Scientist: How does a small helical binder grip a surface where greasy side chains lie among acidic ones and exposed backbone? That is the problem at this site on a GreA/GreB family elongation factor from Pseudomonadota.

The target sequence is MKIDKSEILALMIEQLRADLATLEQAVAIARDTATHSDCLGSSKYETMGLEASYLAQGQGTRLLEVERSLEYFKRLTLVEPSSPVISLSSLVLLNNVEGECQLLWLAPEAGGLKIQYGELIITVITPRSPLGRALIGKAEGDGFEITIAGKDRSYEVSAVC

The starting 63-residue minibinder is SEEKEAFEYFKRIFAKVLKQNKGYPGLNKLFFEANLKLFKKRFGEDSEAVKEMEKMLEEYFPQ

Backbone model:
Amino acid sequence: MKIDKSEILALMIEQLRADLATLEQAVAIARDTATHSDCLGSSKYETMGLEASYLAQGQGTRLLEVERSLEYFKRLTLVEPSSPVISLSSLVLLNNVEGECQLLWLAPEAGGLKIQYGELIITVITPRSPLGRALIGKAEGDGFEITIAGKDRSYEVSAVC
Amino acid sequence: SEEKEAFEYFKRIFAKVLKQNKGYPGLNKLFFEANLKLFKKRFGEDSEAVKEMEKMLEEYFPQ
């Protein structure tokens, strides 16, 4: 199977646009609920307004994170890699000793984003995570171990694109 | 030999890959092809391991 990173990038952008649209609707609903509850003056309705306000703030924070992620990927220019060394925008095929395989896109934003690409799934991981930090500078064929949440995990880098 | 040991290890991991990645069958083939490329680079395209892996590729991922 031939992997086209430009196609994956387009899919990431489309997913983030959809996520943003969903979040914009949710924030609008939560803000409308908070405003309506404040106007009613009842202690029960005041409590409902406060809960809706907290939800709107949390969704608003998530909305800004998605906007930042979308802006990053929209401005990203893919450069053909000169070596099999992992850096930002690398697409990494990683396996563990139990046979679990992951296809990871290393990016400074959108950690945890998952993209269906044919019969593959691609997960965005950031270098701020333990695994992402360990991957920077590794190369095809490297094996390494890290500790996550008190558990030792062994990985092998099968491919870097 | 180093080649034989690497190939036996690869076969053990690949058997686990087939069991673990049933939900994303494209990952099984991608894993196999990536390792075939690594074996060609390390041991040569005419090595015994590579010849066996090319047979396995047709067996496990027929066109």

Colleague: We can compare each variant with the baseline, the best design so far. All structures and binding changes come from a computer model, and none is measured.

Scientist: What do K29R and L38I do in the binder's second helix?

Colleague: Computed binding goes down. Leu38 rests against the target's Glu140, Gly141 and Ser158, whereas isoleucine keeps only Ser158. Neither residue at 29 makes steady contact, so the altered branching at 38 is the likelier cause, though it isn't isolated.

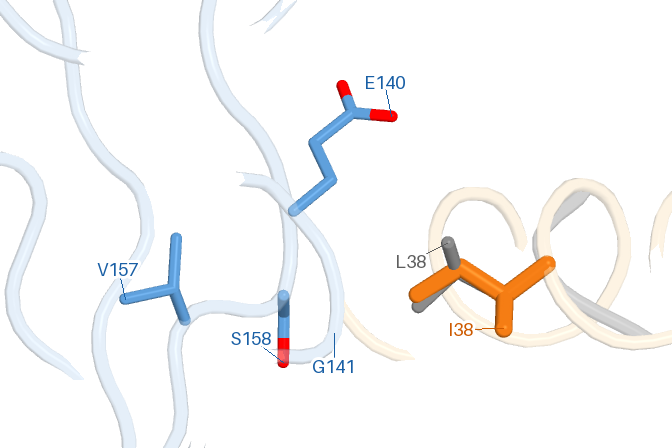
L38I near target Glu140, Gly141 and Ser158, with the old side chain gray, the new one orange and target residues blue. Here and below, any dashes link polar atoms that lie close in one sampled model; only those that persist from model to model count as bonds in the text.

Scientist: And K16N in the first helix, with N35Y in the second?

Colleague: Predicted affinity falls sharply, and the binder cannot be placed reliably. In the baseline, Lys16 hydrogen-bonds to the backbone of target Val97 and touches Glu98, while Asn35 grazes target Ser158. Either shorter reach at 16 or bulk at 35 could be responsible.

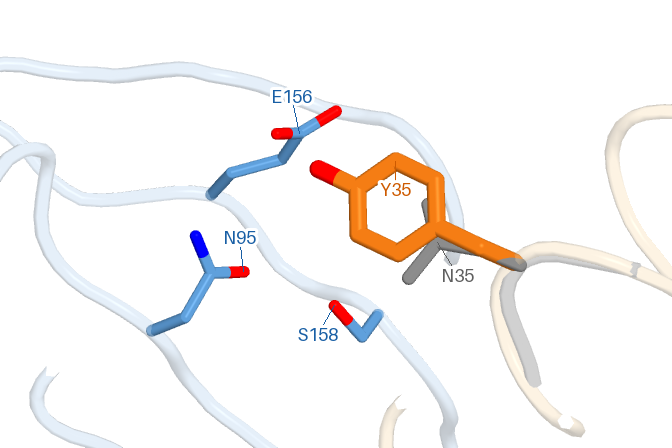
N35Y overlaid on the baseline pose, near target Asn95, Glu156 and Ser158.

Scientist: What about two valines in the second helix, G26V and A34V?

Colleague: They are predicted to be very damaging, leaving no dependable pose. Gly26 shares a backbone hydrogen bond with target Glu119, and Ala34 sits against target Ser158. A branched side chain may crowd either spot.

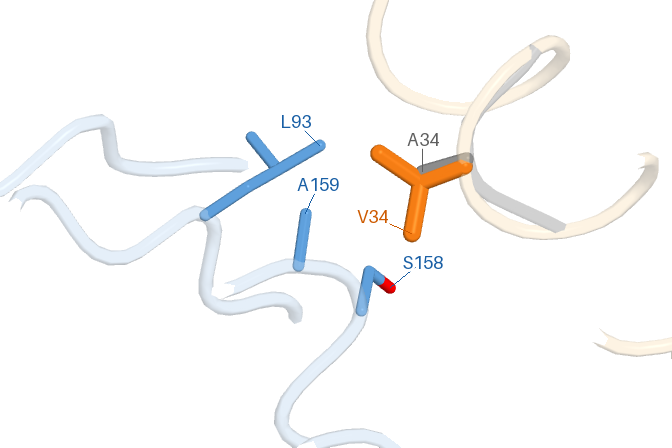
A34V overlaid on the baseline pose, near target Leu93, Ser158 and Ala159.

Scientist: How does K16P fare with F31Y?

Colleague: Computed binding drops steeply, and the binder's placement becomes uncertain. Proline may distort the first helix. In the second, Phe31 lies against target Asn95 and Cys101, where an added hydroxyl might not fit.

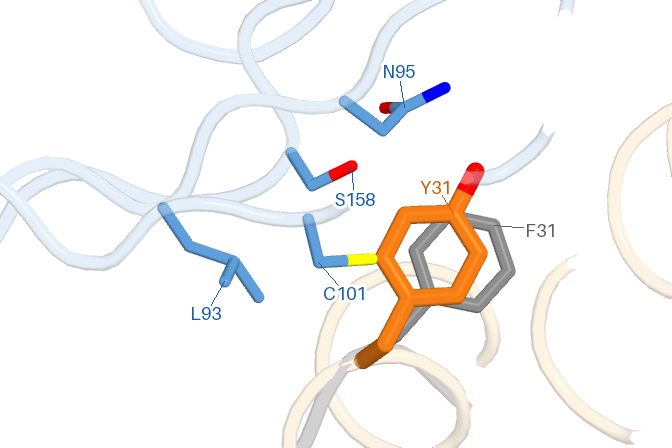
F31Y overlaid on the baseline pose, near target Asn95 and Cys101.

Scientist: And L30N with E33D, midway along the second helix?

Colleague: The pair is predicted to impair binding severely, with no trustworthy complex. Leu30 nestles among target Ile3, Leu93, Leu103 and Leu120, a hydrophobic patch that probably suits asparagine poorly. Aspartate may also be too short to keep Glu33's hydrogen bond to the backbone of target Met1.

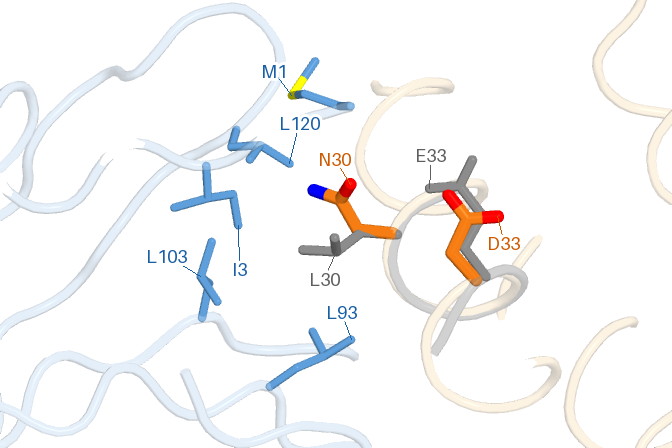
L30N and E33D overlaid on the baseline pose, near target Met1, Ile3, Leu93, Leu103 and Leu120.

Scientist: What does N21H do alone, in the loop between those helices?

Colleague: Predicted affinity is far lower. Asn21 hydrogen-bonds to the backbone of target Gly99 and Cys101. The ring may upset that arrangement in this design, but there is no reliable pose to inspect.

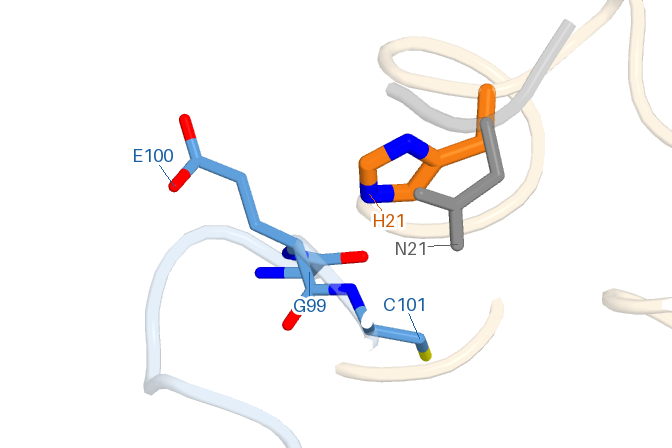
N21H overlaid on the baseline pose, near target Gly99, Glu100 and Cys101.

Scientist: And Q20K, at the end of the first helix?

Colleague: Predicted affinity rises. Gln20 touches target Gly99 and Glu100; lysine keeps both, reaches Glu98 and forms a salt bridge with Glu100. Positive charge plausibly helps beside this acidic stretch, and Q20K enters the baseline.

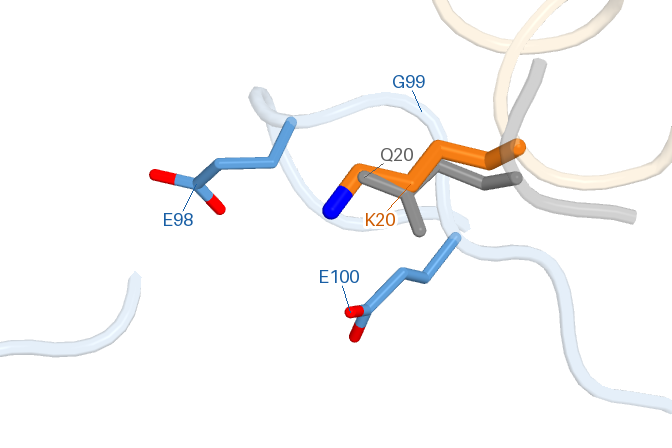
Q20K beside target Glu98, Gly99 and Glu100.

Scientist: On that background, what about N21H with E48P in the third helix?

Colleague: Computed binding goes up, and both substitutions are kept. Here Asn21 bonds only to the backbone of target Gly99, while histidine bonds to both Gly99 and Cys101 and leans on Glu100 and Cys101. Position 48 has no steady contact either way. Lys20 or Pro48 may change how histidine settles, but the contacts don't explain the reversal from its earlier trial.

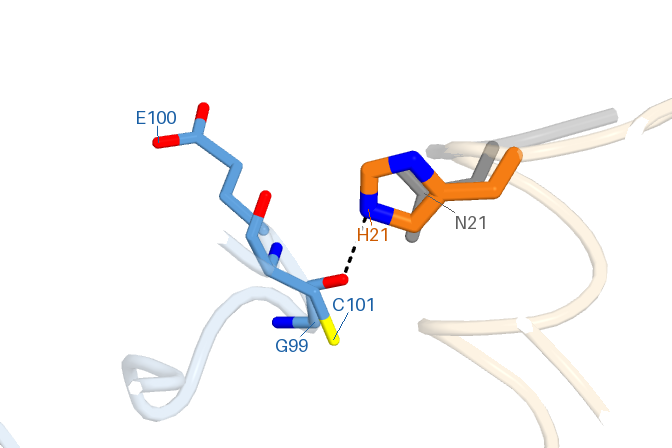
N21H beside target Gly99, Glu100 and Cys101.

Scientist: What happens with F31Y and L38Y?

Colleague: They are predicted to be highly damaging, and no convincing complex forms. Phe31's site by target Asn95 and Cys101 may reject a hydroxyl, or Leu38's by target Glu140, Gly141 and Ser158 may reject a ring. Both trials with F31Y fare badly, but neither isolates it.

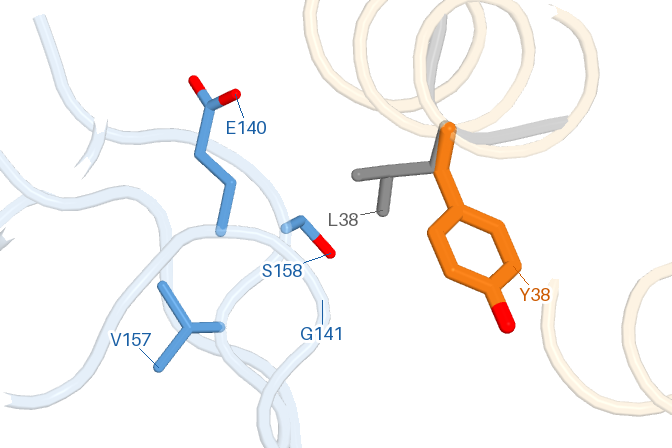
L38Y overlaid on the baseline pose, near target Glu140, Gly141 and Ser158.

Scientist: And K16I by itself?

Colleague: Predicted affinity falls a long way, with the pose left unresolved. Isoleucine cannot make lysine's side-chain hydrogen bond to target Val97, and its branched, nonpolar shape may sit badly beside target Glu98.

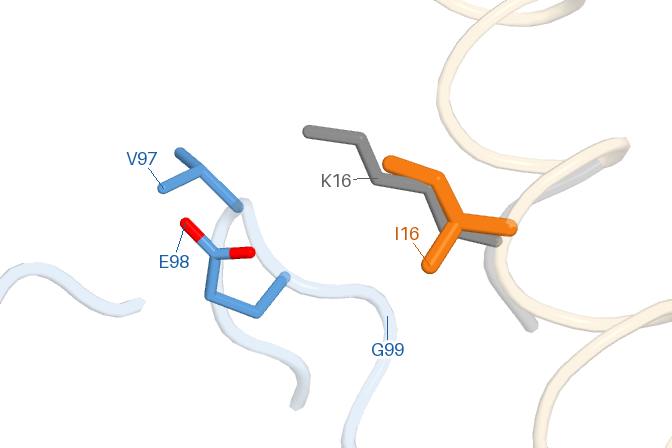
K16I overlaid on the baseline pose, near target Val97, Glu98 and Gly99.

Scientist: What about Y24Q in the loop, together with G26A?

Colleague: That is predicted to be advantageous, and both carry forward. Gln24 gives up tyrosine's contact with target Glu119, and binder residues 26 and 27 lose their backbone hydrogen bonds to it. However, Ala26 now presses against target Glu119 and Leu120. That packing, or alanine's preference for helices, may outweigh the losses, though the credit can't be divided between the substitutions.

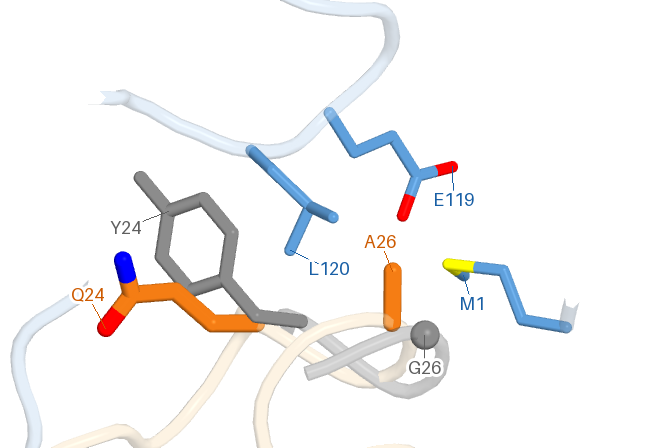
G26A and Y24Q with target Met1, Glu119 and Leu120.

Scientist: Does A26N make a difference?

Colleague: Computed binding is about the same, so alanine stays. Asparagine trades contact with target Leu120 for Met1 and adds hydrogen bonds to Glu119. Those bonds may merely repay the cost of stripping water from polar groups.

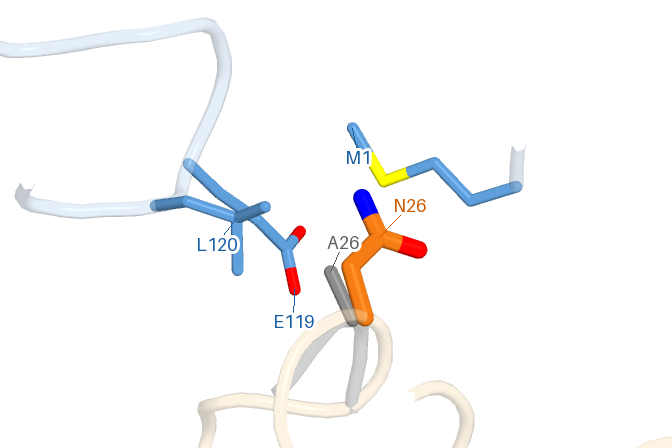
A26N beside target Met1, Glu119 and Leu120.

Scientist: How about K16S with K20E?

Colleague: The pair is predicted to be tolerated, leaving the baseline unchanged. Ser16 loses the bond to target Val97 and only brushes Glu98 and Gly99, and binder His21 loses its bond to Gly99. Glu20 touches target Gly99 and Glu100 just like Lys20, which shows no salt bridge in this baseline. So neither lysine seems essential, and a missing hydrogen bond alone probably doesn't explain K16I.

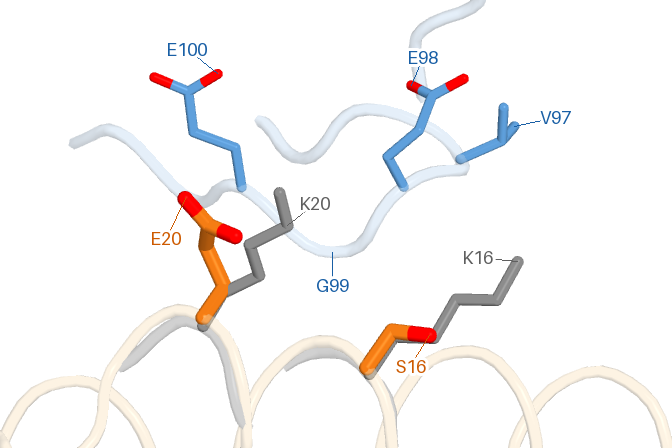
K20E and K16S along target Val97, Glu98, Gly99 and Glu100.

Scientist: And V17E in the first helix, with F31L?

Colleague: Predicted affinity is much lower, and the binder finds no clear position. Val17 covers target Gly99 and Cys101, and Phe31 meets that same cysteine and Asn95. Burying a charge, removing the aromatic ring, or both could spoil this patch.

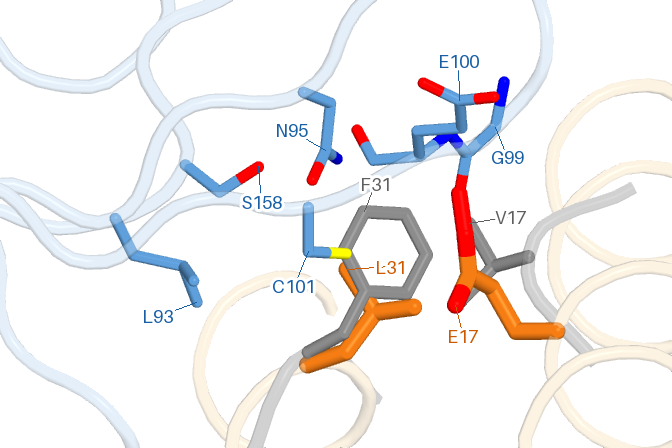
F31L and V17E overlaid on the baseline pose, near target Asn95, Gly99 and Cys101.

Scientist: What do K20F and L27M do?

Colleague: Predicted affinity holds roughly level, and neither is adopted. Phe20 keeps lysine's neighbours, while Met27, early in the second helix, adds target Leu103 to leucine's contacts with Cys101 and Leu120. Binder Lys41 gains a salt bridge with target Glu140, but His21 loses its bond to target Gly99, so the changes may cancel.

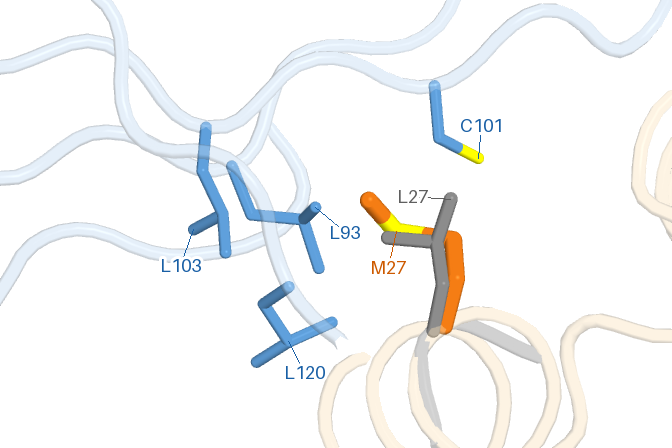
L27M among target Leu93, Cys101, Leu103 and Leu120.

Scientist: And L27W with A34S?

Colleague: Computed binding hardly moves, so the baseline stands. Tryptophan extends leucine's contacts to target Gln102, Leu103 and Ile121, and Ser34 meets target Ser158 as alanine does. Binder Leu30 gains target Leu120, while His21 loses its bond to target Gly99 and Leu38 slips off target Gly141. A broader footprint brings no clear net gain here.

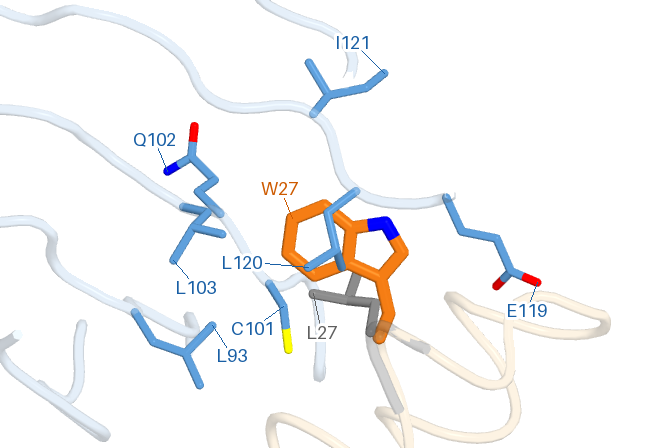
L27W among target Cys101, Gln102, Leu103, Leu120 and Ile121.

Scientist: What about tryptophan in the loop, H21W?

Colleague: It is predicted to impair binding greatly, with no credible pose. The larger ring probably cannot fit where His21 bonds to the backbone of target Gly99 and Cys101.

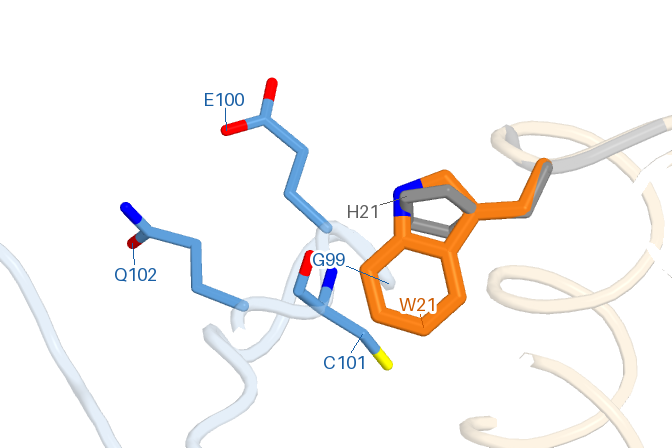
H21W overlaid on the baseline pose, near target Gly99, Glu100, Cys101 and Gln102.

Scientist: And V17F with H21N?

Colleague: Computed binding goes down sharply. Phe17 touches target Gly99 and Cys101 as valine does, but Asn21 retains only the bond to Gly99. Binder Phe31 loses target Cys101, Asn35 loses a hydrogen bond to target Ser158, and Ala26 exchanges contact with target Leu120 for a backbone bond to Glu119. The bulkier Phe17 may shift the helices, though losing histidine could matter too.

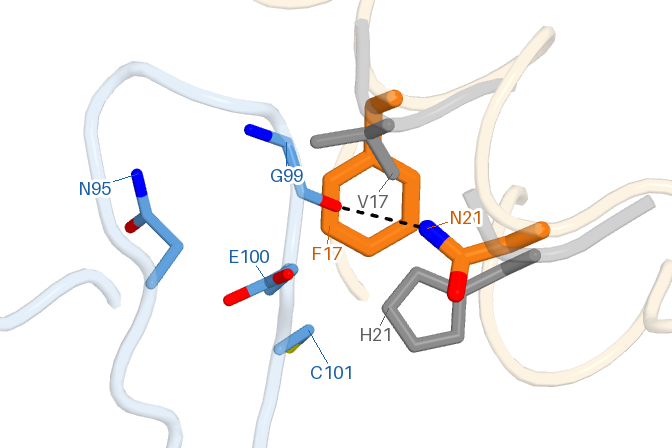
H21N and V17F near target Asn95, Gly99, Glu100 and Cys101.

Scientist: Which design comes out best overall?

Colleague: The one carrying Q20K, N21H, Y24Q, G26A and E48P, whose predicted affinity is far higher than the start's and whose interface is modelled with confidence.

Its sequence is SEEKEAFEYFKRIFAKVLKKHKGQPALNKLFFEANLKLFKKRFGEDSPAVKEMEKMLEEYFPQ

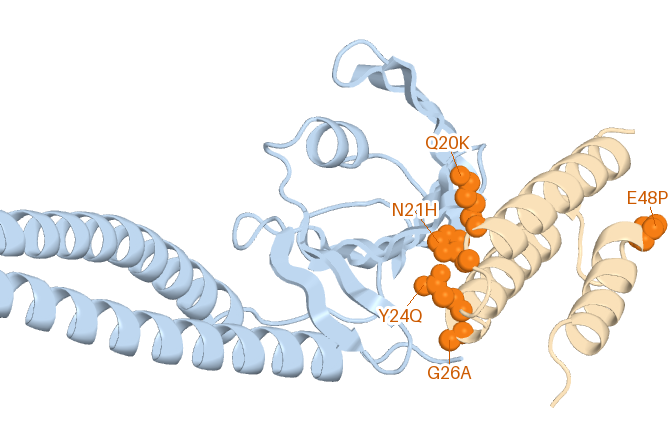
The final complex, with the target pale blue, the binder pale orange and side chains that differ from the start as orange spheres.

Scientist: So what does this target want from a binder?

Colleague: The predictions favor a hydrophobic centre: compact Val17 and aromatic Phe31 around target Cys101, Leu30 on target Leu93 and Leu103, and a nonpolar residue of flexible size at 27. They favor leucine at 38 and small residues at 26 and 34, although most of this evidence comes from paired substitutions.

Around that centre, they favor hydrogen bonds to the target's backbone from Glu33 and from His21, the latter in the company of Lys20 and Pro48. Binder Asn35 bonds to target Ser158, and the unvaried Tyr9 and Ile13 meet target Glu156 and Val97 respectively. Position 20 accepts varied chemistry, and 16 takes lysine or, alongside Glu20, serine.

They most directly disfavor isoleucine at 16 and tryptophan at 21. With less certainty, they argue against proline in the first helix, charge or bulk at 17, a polar residue at 30, replacing Phe31, and crowding the positions that face target Ser158.